# Antibody Fv variants against bacterial ribosomal protein uS8

The target, small ribosomal subunit protein uS8: MDTIADMLVRMQNALRSRKESVDIPQSKMKEEIAKILLAEGYIAKIEPHAKMNKKSLRLVLKYGTKKKGVISGMKRISTPGRRIYIGSDDVPYVQSGFGTAIISTSKGLMTDSQARKGKIGGEVICYVW

The starting Fv, heavy and light variable domains: VH: QVQLQESGPGLVKPSETLSLTCTVSGFSVSKKQWHWVRQAPGKGLEWLGVIYAGFPAAYNTPFTSRLTISVDTSKNQFSLKLSSVTAADTAVYYCARADSYAMAHWGQGTLVTVSS VL: EIVLTQSPDFQSVTPKEKVTITCRASQSVDDWLHWYQQKPDQSPKLLIKHATTLQSGIPSRFSGSGSGTDFTLTINSLEAEDAATYYCQQSHNSNLTFGQGTKLEIK

In silico complex, binder last:
């Protein structure tokens, strides 16, 4: 089961339905992804949440004018059945203002820009735009 | 050793779409970063964009509305389409592969003239 | 946009002399600055990557220096075959740019 893909699908569904927020089952990896989304301006807020004695993350979604979500799309890149790795000298460019790749490195999760500047490679988790 | 070769029509009419293909041999187009660069006659080099297969391309800012770069892994090629061309788009077009973020391998270049 | 300004635009030089070409970035590019040589009717050729690293197969008379905003390409003993146009290029962000070029001619 790809729990990261589940997180991305839940967020995309909530955005299509114009929900104020979406609840995601908590994990360290999902929390780190959410922190990057917050820092990059894709979501408004991260709130801890308990539901039925289970921990979750409440992600407050962000909309621009005409109620269009700030996130235009999300794509799972590396999956359990097909892992996608990039080298420290070969991090893809993602155009500023058009998207962000989230990369899992030995120093933690970071954006494509951060990984490139730090000259560190890793597993490409997802792409958000 | 990787080799790159540009191909496409040498003459394109104004307002039409310029379409070029870079054929890659000796290396898989699915790895590394692939660039398009152009040079108008008597002028300097102008970077157009870059693509890594499976990711969206990044484009030079003035071209974001007119330029599409794509990869065809089955043919080991990557391509450029530049819409709504004018005489200002007349140039030699180069494809290149980056090694460690520097363009270490270049095609021979192909001249595209925009004229009625 | 990061603008790269080269100096000089043109230089006529005598063989065996030392030549320097400068590149100034409008904002810091750290060490993400590369140098290319282009001879007439030829494709560009990478000389120096990441400000100071000599590309494989390039003669040791070429060297690069600098970081941040100020960069220099040096040819320590110019040879006739070095007559070409030289470009700097930054890859610090997703909007890559070239300098305007410096043309070297042999006297």
């Amino acid at each position: 089961m790809d729990t990261i893909a589940d997180m991305l699908v839940r967020m995309q569904n909530a955005l299509r339905s114009r929900k104020e927020s979406v609840d995601i089952p908590q994990s360290k990896m999902k929390e780190e992804i959410a922190k990057i989304l917050l820092a990059e301006g894709y979501i408004a807020k991260i709130e801890p949440h308990a539901k039925m004695n289970k921990k979750s993350l409440r992600l407050v979604l962000k909309y621009g004018t005409k109620k269009k979500g700030v996130i235009s799309g999300m794509k799972r890149i590396s999956t359990p059945g097909r892992r996608i790795y990039i080298g420290s000298d070969d991090v893809p460019y993602v155009q500023s203002g058009f998207g962000t790749a989230i990369i899992s490195t030995s120093k933690g999760l970071m954006t494509d820009s951060q990984a490139r500047k730090g000259k560190i490679g890793g597993e490409v988790i997802c792409y958000v735009w | 050793q990787v080799q790159l070769q540009e191909s496409g029509p040498g003459l394109v009419k104004p307002s039409e779409t310029l379409s070029l293909t870079c054929t890659v041999s000796g290396f898989s187009v699915s790895k590394k970063q692939w660039h398009w660069v152009r040079q108008a006659p008597g002028k300097g080099l102008e970077w157009l964009g870059v693509i890594y297969a499976g990711f969206p391309a990044a484009y030079n800012t003035p071209f974001t509305s007119r330029l599409t770069i794509s990869v065809d892994t089955s043919k080991n090629q990557f391509s450029l389409k530049l819409s709504s061309v004018t005489a200002a788009d007349t140039a030699v077009y180069y494809c290149a592969r980056a090694d460690s973020y520097a363009m270490a391998h270049w095609g021979q270049g192909t001249l595209v003239t925009v004229s009625s | 946009e990061i603008v790269l300004t080269q100096s000089p635009d043109f230089q006529s030089v005598t063989p065996k002399e030392k030549v320097t070409i400068t590149c100034r970035a409008s904002q810091s590019v750290d060490d993400w600055l590369h140098w290319y040589q282009q001879k007439p009717d030829q494709s560009p050729k990478l000389l120096i990557k990441h400000a100071t690293t000599l590309q494989s197969g390039i003669p040791s008379r070429f060297s690069g220096s600098g970081s941040g905003t100020d960069f220099t390409l040096t040819i320590n003993s110019l040879e006739a075959e070095d007559a070409a146009t030289y470009y700097c290029q930054q890859s610090h962000n997703s909007n890559l740019t070239f300098g305007q070029g410096t043309k070297l001619e042999i006297k």

The site centers on the target loop from S88 to S96, which carries acidic D89 and D90 and aromatic Y93. The heavy chain meets this loop and the strand residues V124 and Y127, while the light chain reaches target Y93 and a basic patch of R116, K117 and K119. Numbering is sequential along each chain, without an antibody scheme.

All structures and binding outcomes here come from computational prediction, not measurement. Each mutant is built on and compared with the template, meaning the best design so far.

## The central loop and its flanks

The mutant combining heavy P56W, heavy Y101D and light L96Y is expected to be a far weaker binder than the starting template. In the template, heavy Y101 hydrogen-bonds to the backbone of target S88, D90 and V91, heavy P56 rests on target Y127, and light L96 meets target Y93. The mutant has no reliable pose. Aspartate beside the acidic loop may be repelled, but the two bulkier replacements could also contribute.

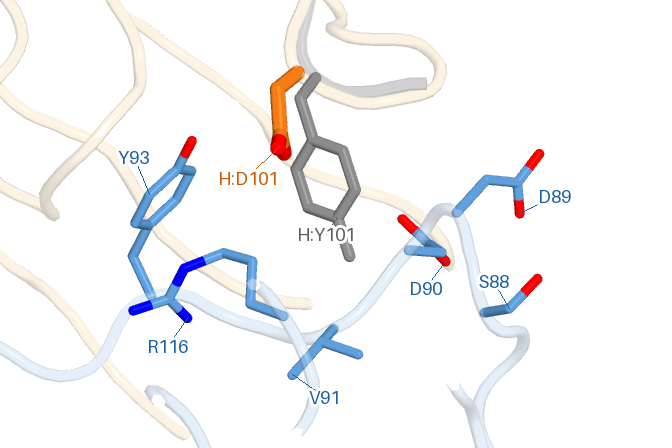
Heavy Y101D overlaid on the template's pose near target S88 to V91, with the old side chain gray, the new one orange and target residues blue. In every panel, a dashed line is a polar contact in that particular model; the text follows the consensus of the predictions, so the two can differ.

With heavy Q33N, heavy A58N and light H92Y, the Fv is expected to be a weaker binder. Originally, heavy Q33 hydrogen-bonds to the target V91 backbone, heavy A58 lies against target Q95, and light H92 grazes target K117. The shorter asparagine at heavy 33 might not reach its partner, though the new contacts are too uncertain to tell.

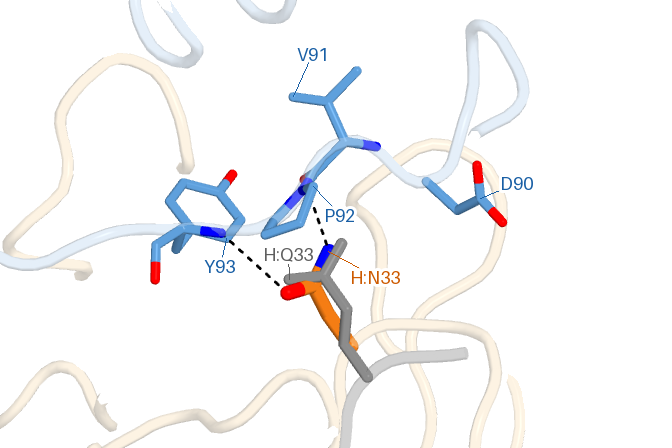
Heavy Q33N beside target D90, V91, P92 and Y93.

Pairing heavy S100Y with heavy Y101F is expected to give a much weaker binder. The pair replaces the serine that hydrogen-bonds to target D89 with a bulky ring and removes the hydroxyl that engages the loop backbone. No dependable pose emerges, and either change could be responsible.

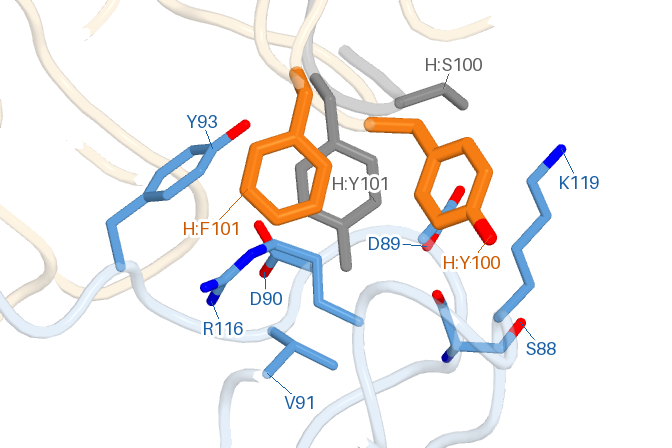
Heavy S100Y and Y101F overlaid on the template's pose, with target S88 to V91, Y93 and R116.

Light H92Y alone is expected to make a stronger binder, and this mutant becomes the template. Where histidine only brushes target K117, tyrosine packs against it, plausibly because the longer aromatic side chain covers more of the lysine's hydrocarbon stem. The heavy K32 backbone also gains a hydrogen bond to target D90. The earlier loss with light H92Y therefore probably stems from one or both heavy-chain asparagines.

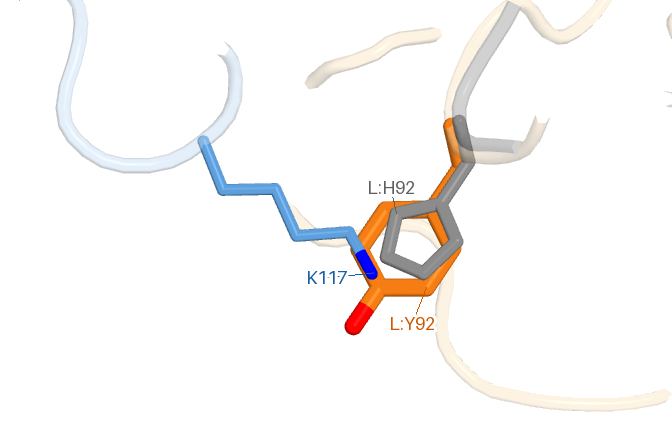
Light H92Y next to target K117.

## Aromatic residues around target R116

A mutant carrying light W32Y and L96R is expected to be a far weaker binder. In the template, light W32 spans target R116, K117 and K119, and light L96 sits against target Y93. The mutant cannot be placed with confidence. Tyrosine offers less surface than tryptophan, and arginine brings charge into a nonpolar contact, so both are plausible causes.

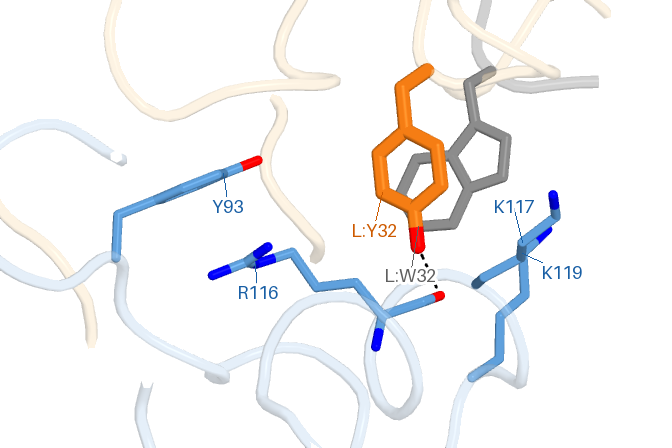
Light W32Y with target Y93, R116, K117 and K119.

The single substitution heavy Y101A is expected to yield a much weaker binder. Alanine has neither the hydroxyl that bonds to the loop backbone nor the ring that lies against target D89, D90, V91, Y93 and R116. With nothing else changed, the loss of a reliable pose suggests that this tyrosine anchors the interface.

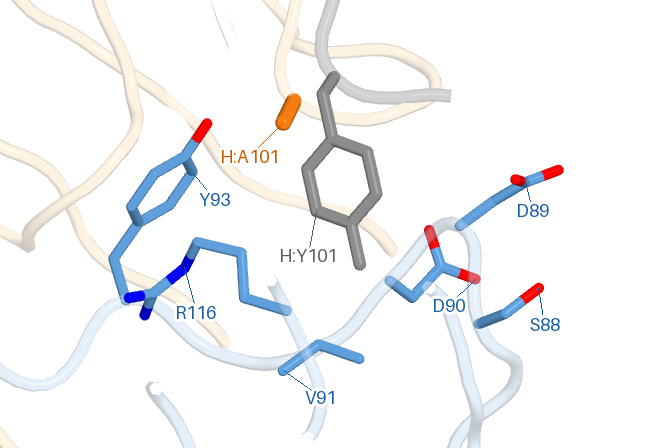
Heavy Y101A with target S88 to V91, Y93 and R116.

Heavy Y59F, heavy Y101L and light Y92F together are expected to produce a far weaker binder. Its pose is unresolved. Heavy Y59 bonds to target Q95 through its backbone and light Y92 leans on target K117, roles that phenylalanine could in principle fill. Suspicion falls mainly on heavy L101, whose side chain cannot hydrogen-bond.

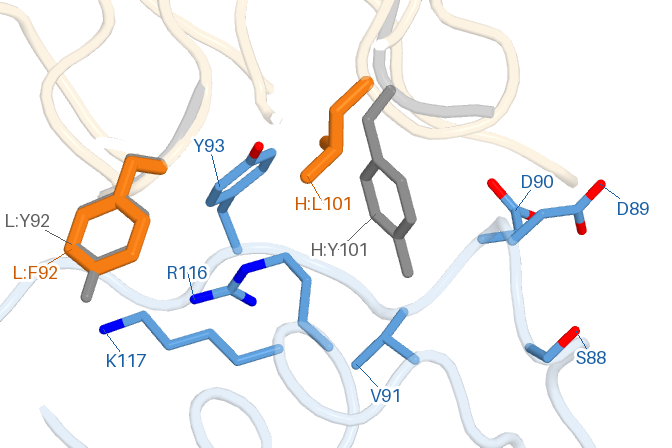
Heavy Y101L and light Y92F overlaid on the template's pose, with target S88 to V91, R116 and K117.

For heavy P56S with heavy Y101W, the expectation is a much weaker binder. Serine replaces the rigid proline near target Y127, while tryptophan keeps an aromatic face at the central loop but is larger and lacks the hydroxyl. Aromatic character alone may be insufficient at heavy 101, although no trustworthy pose is available and the two effects are not separated.

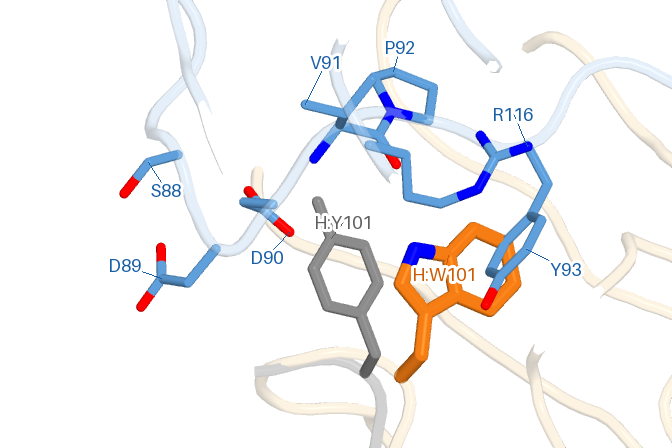
Heavy Y101W overlaid on the template's pose, with target S88 to Y93 and R116.

## Target Y93 and the neighboring strands

The mutant with heavy Q33L and light N93V is expected to be a stronger binder, and both substitutions enter the template. Heavy L33 gives up glutamine's hydrogen bond to the target V91 backbone, keeps contact with target Y93 and adds packing against target D90. Light V93 skims target Y93, as asparagine does, and now also target K117.

Nearby, heavy Y52 and F55 gain contact with target I86, and F55 with target I84, while heavy K32 and Y52 lose their hydrogen bonds to target D90. Better nonpolar packing may outweigh the lost bonds, but neither substitution can be credited alone.

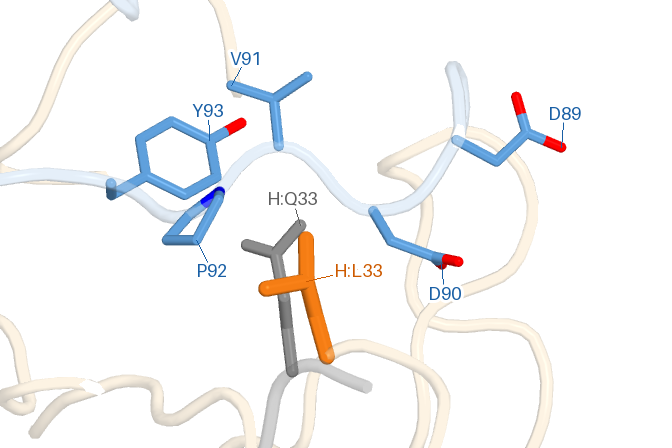
Heavy Q33L beside target D89 to Y93.

Introducing heavy V50M, heavy F55M and light N95Y is expected to leave a weaker binder. Heavy M50 still meets target Y93. Heavy M55 retains target I77, P92 and V124 but loses the ring's contacts with I84, I86 and Y127. Light Y95 rests on target S96, but the backbone hydrogen bonds to it from light 94 and 95 disappear, and heavy A58 and light L96 come away from target Y93. Thinner coverage of the hydrophobic surface is a likely cost.

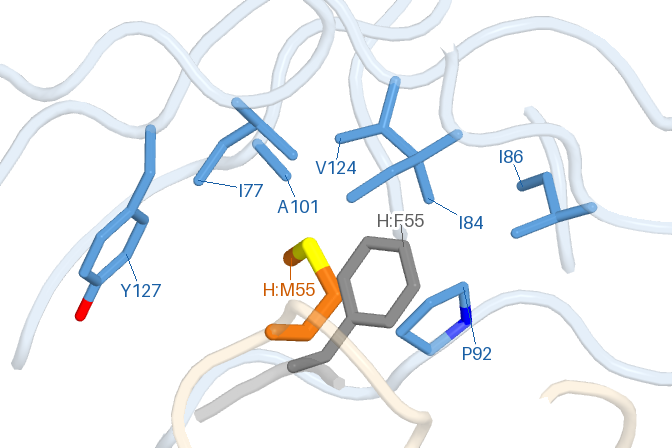
Heavy F55M among target I77, I84, I86, P92, V124 and Y127.

On its own, heavy A58W is expected to make the Fv a far weaker binder. In the current template the alanine methyl sits against target Y93, whereas the mutant finds no convincing pose. There is probably no room here for an indole ring.

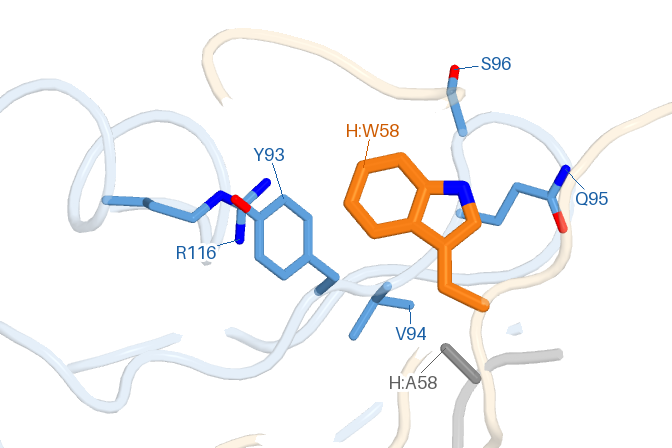
Heavy A58W with target Y93 to S96 and R116.

## The acidic pair and the basic patch

Combining heavy Y101F with light Y92E and V93D is expected to result in a much weaker binder. It removes the hydroxyl that bonds to the loop backbone and the light-chain ring that covers target K117, and it places a charge where valine makes only glancing contact. The new carboxylates might suit the basic patch, but the pose is uncertain and any such benefit fails to compensate.

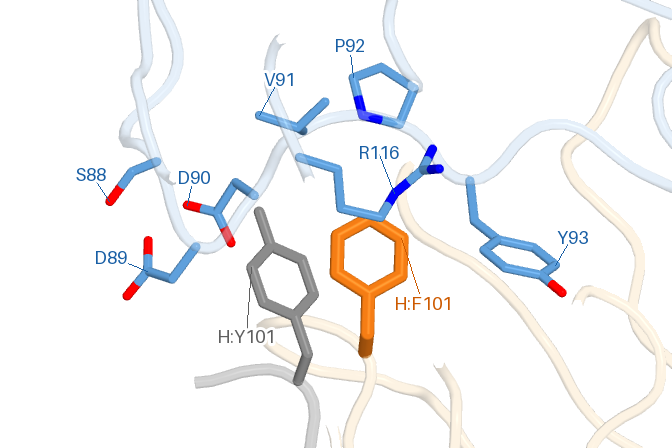
Heavy Y101F with target S88 to Y93 and R116.

With heavy S100H and light N95H, the mutant is expected to bind about as well as the template, which is retained. Heavy H100 preserves serine's hydrogen bond to target D89, and heavy K32 gains a salt bridge to the same aspartate. Light H95 has no lasting target contact, and the backbone bonds from light 94 and 95 to target S96 are lost. The gains and losses may cancel.

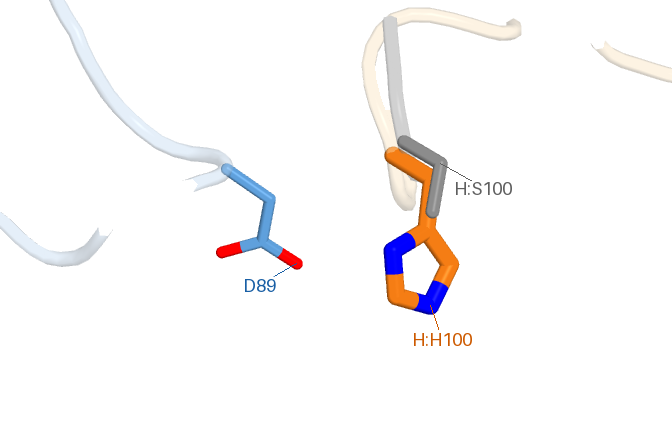
Heavy S100H next to target D89.

Heavy L33R, heavy Y59H and light S91V are jointly expected to give a far weaker binder. In the template, heavy L33 lies against target D90 and Y93, while heavy Y59 and light S91 use their backbones to bond to target Q95 and Y93, respectively. Arginine could in principle pair with target D90, but no reliable pose supports this. It may fit poorly, or the other substitutions may disturb the backbone bonds.

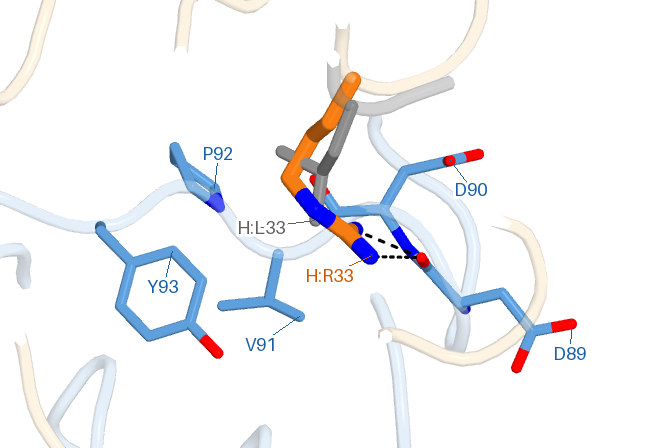
Heavy L33R beside target D89 to Y93.

The light-chain mutant V29I, V93D and N95P is expected to be a stronger binder and becomes the template. Light D93 turns valine's marginal contact with target K117 into a salt bridge. Light P95 loses the backbone hydrogen bond to target S96 and only grazes it, and light 29 has no consistent target contact before or after. The charge pair is the most visible explanation, though proline or isoleucine could help shape the antibody loops. The earlier loss involving light V93D thus more likely reflects heavy Y101F, light Y92E or both.

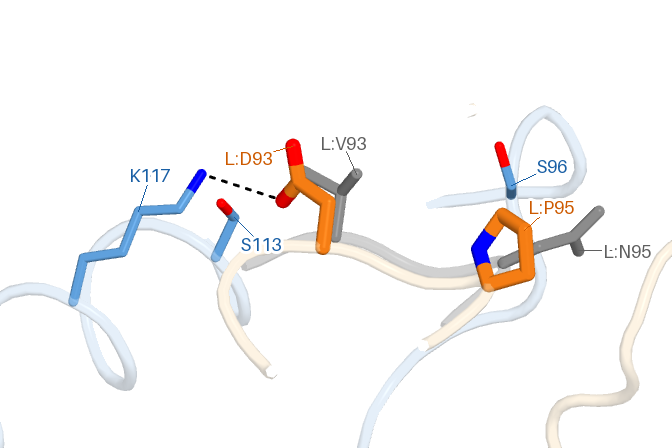
Light V93D and N95P with target S96, S113 and K117.

Light W32D is expected to produce a weaker binder, so the template keeps its tryptophan. Aspartate forms a salt bridge with target K119, and neighboring light D31 gains one too, but the indole's packing across target R116, K117 and K119 is gone. At this position, broad contact appears to be worth more than complementary charge.

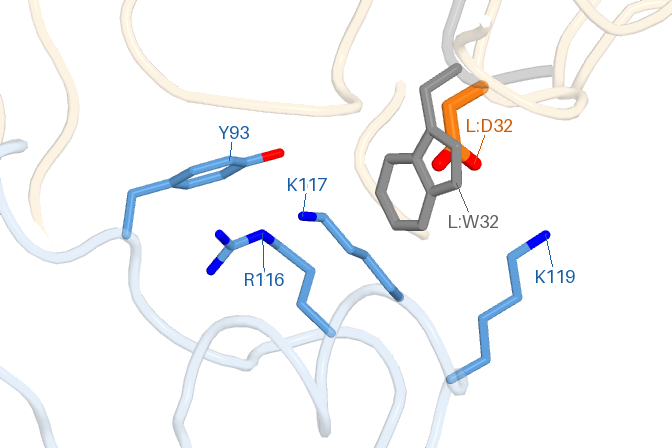
Light W32D with target Y93, R116, K117 and K119.

## The whole interface

The best design carries heavy Q33L and light V29I, H92Y, N93D and N95P. It is expected to be a far stronger binder than the starting Fv, and its interface is predicted with moderate confidence.

Its sequence: VH: QVQLQESGPGLVKPSETLSLTCTVSGFSVSKKLWHWVRQAPGKGLEWLGVIYAGFPAAYNTPFTSRLTISVDTSKNQFSLKLSSVTAADTAVYYCARADSYAMAHWGQGTLVTVSS VL: EIVLTQSPDFQSVTPKEKVTITCRASQSIDDWLHWYQQKPDQSPKLLIKHATTLQSGIPSRFSGSGSGTDFTLTINSLEAEDAATYYCQQSYDSPLTFGQGTKLEIK

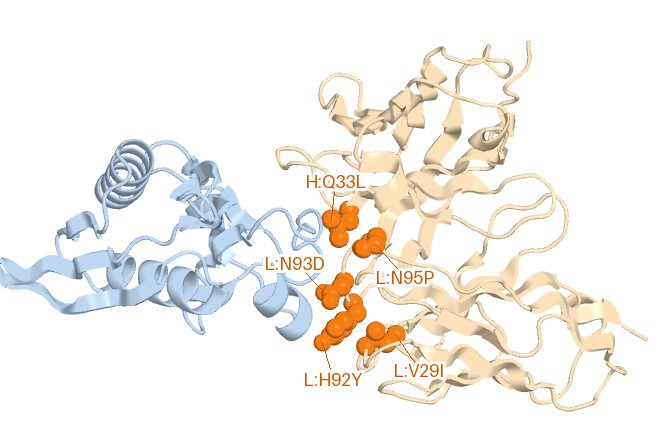
The final complex, with the target pale blue, the Fv pale orange and side chains that differ from the start as orange spheres.

At the target's central loop, the predictions favor tyrosine at heavy 101, which combines ring packing with hydrogen bonds to the target backbone. Every mutant replacing it is expected to be far weaker, although only alanine is tested alone. Serine or histidine at heavy 100 can bond to target D89. Around target Y93, the favored side chains are compact and nonpolar, as in heavy L33, V50 and A58 and light L96, with aromatic heavy Y52 and F55 covering target P92 and the strands.

At the basic patch, the predictions favor large rings at light 32 and 92, accompanied by aspartate at light 93 facing target K117. They argue against great bulk at heavy 58 and against trading light W32 for an acid. Less directly, from combined substitutions, they also disfavor arginine at heavy 33 or light 96 and the loss of the ring at heavy 55.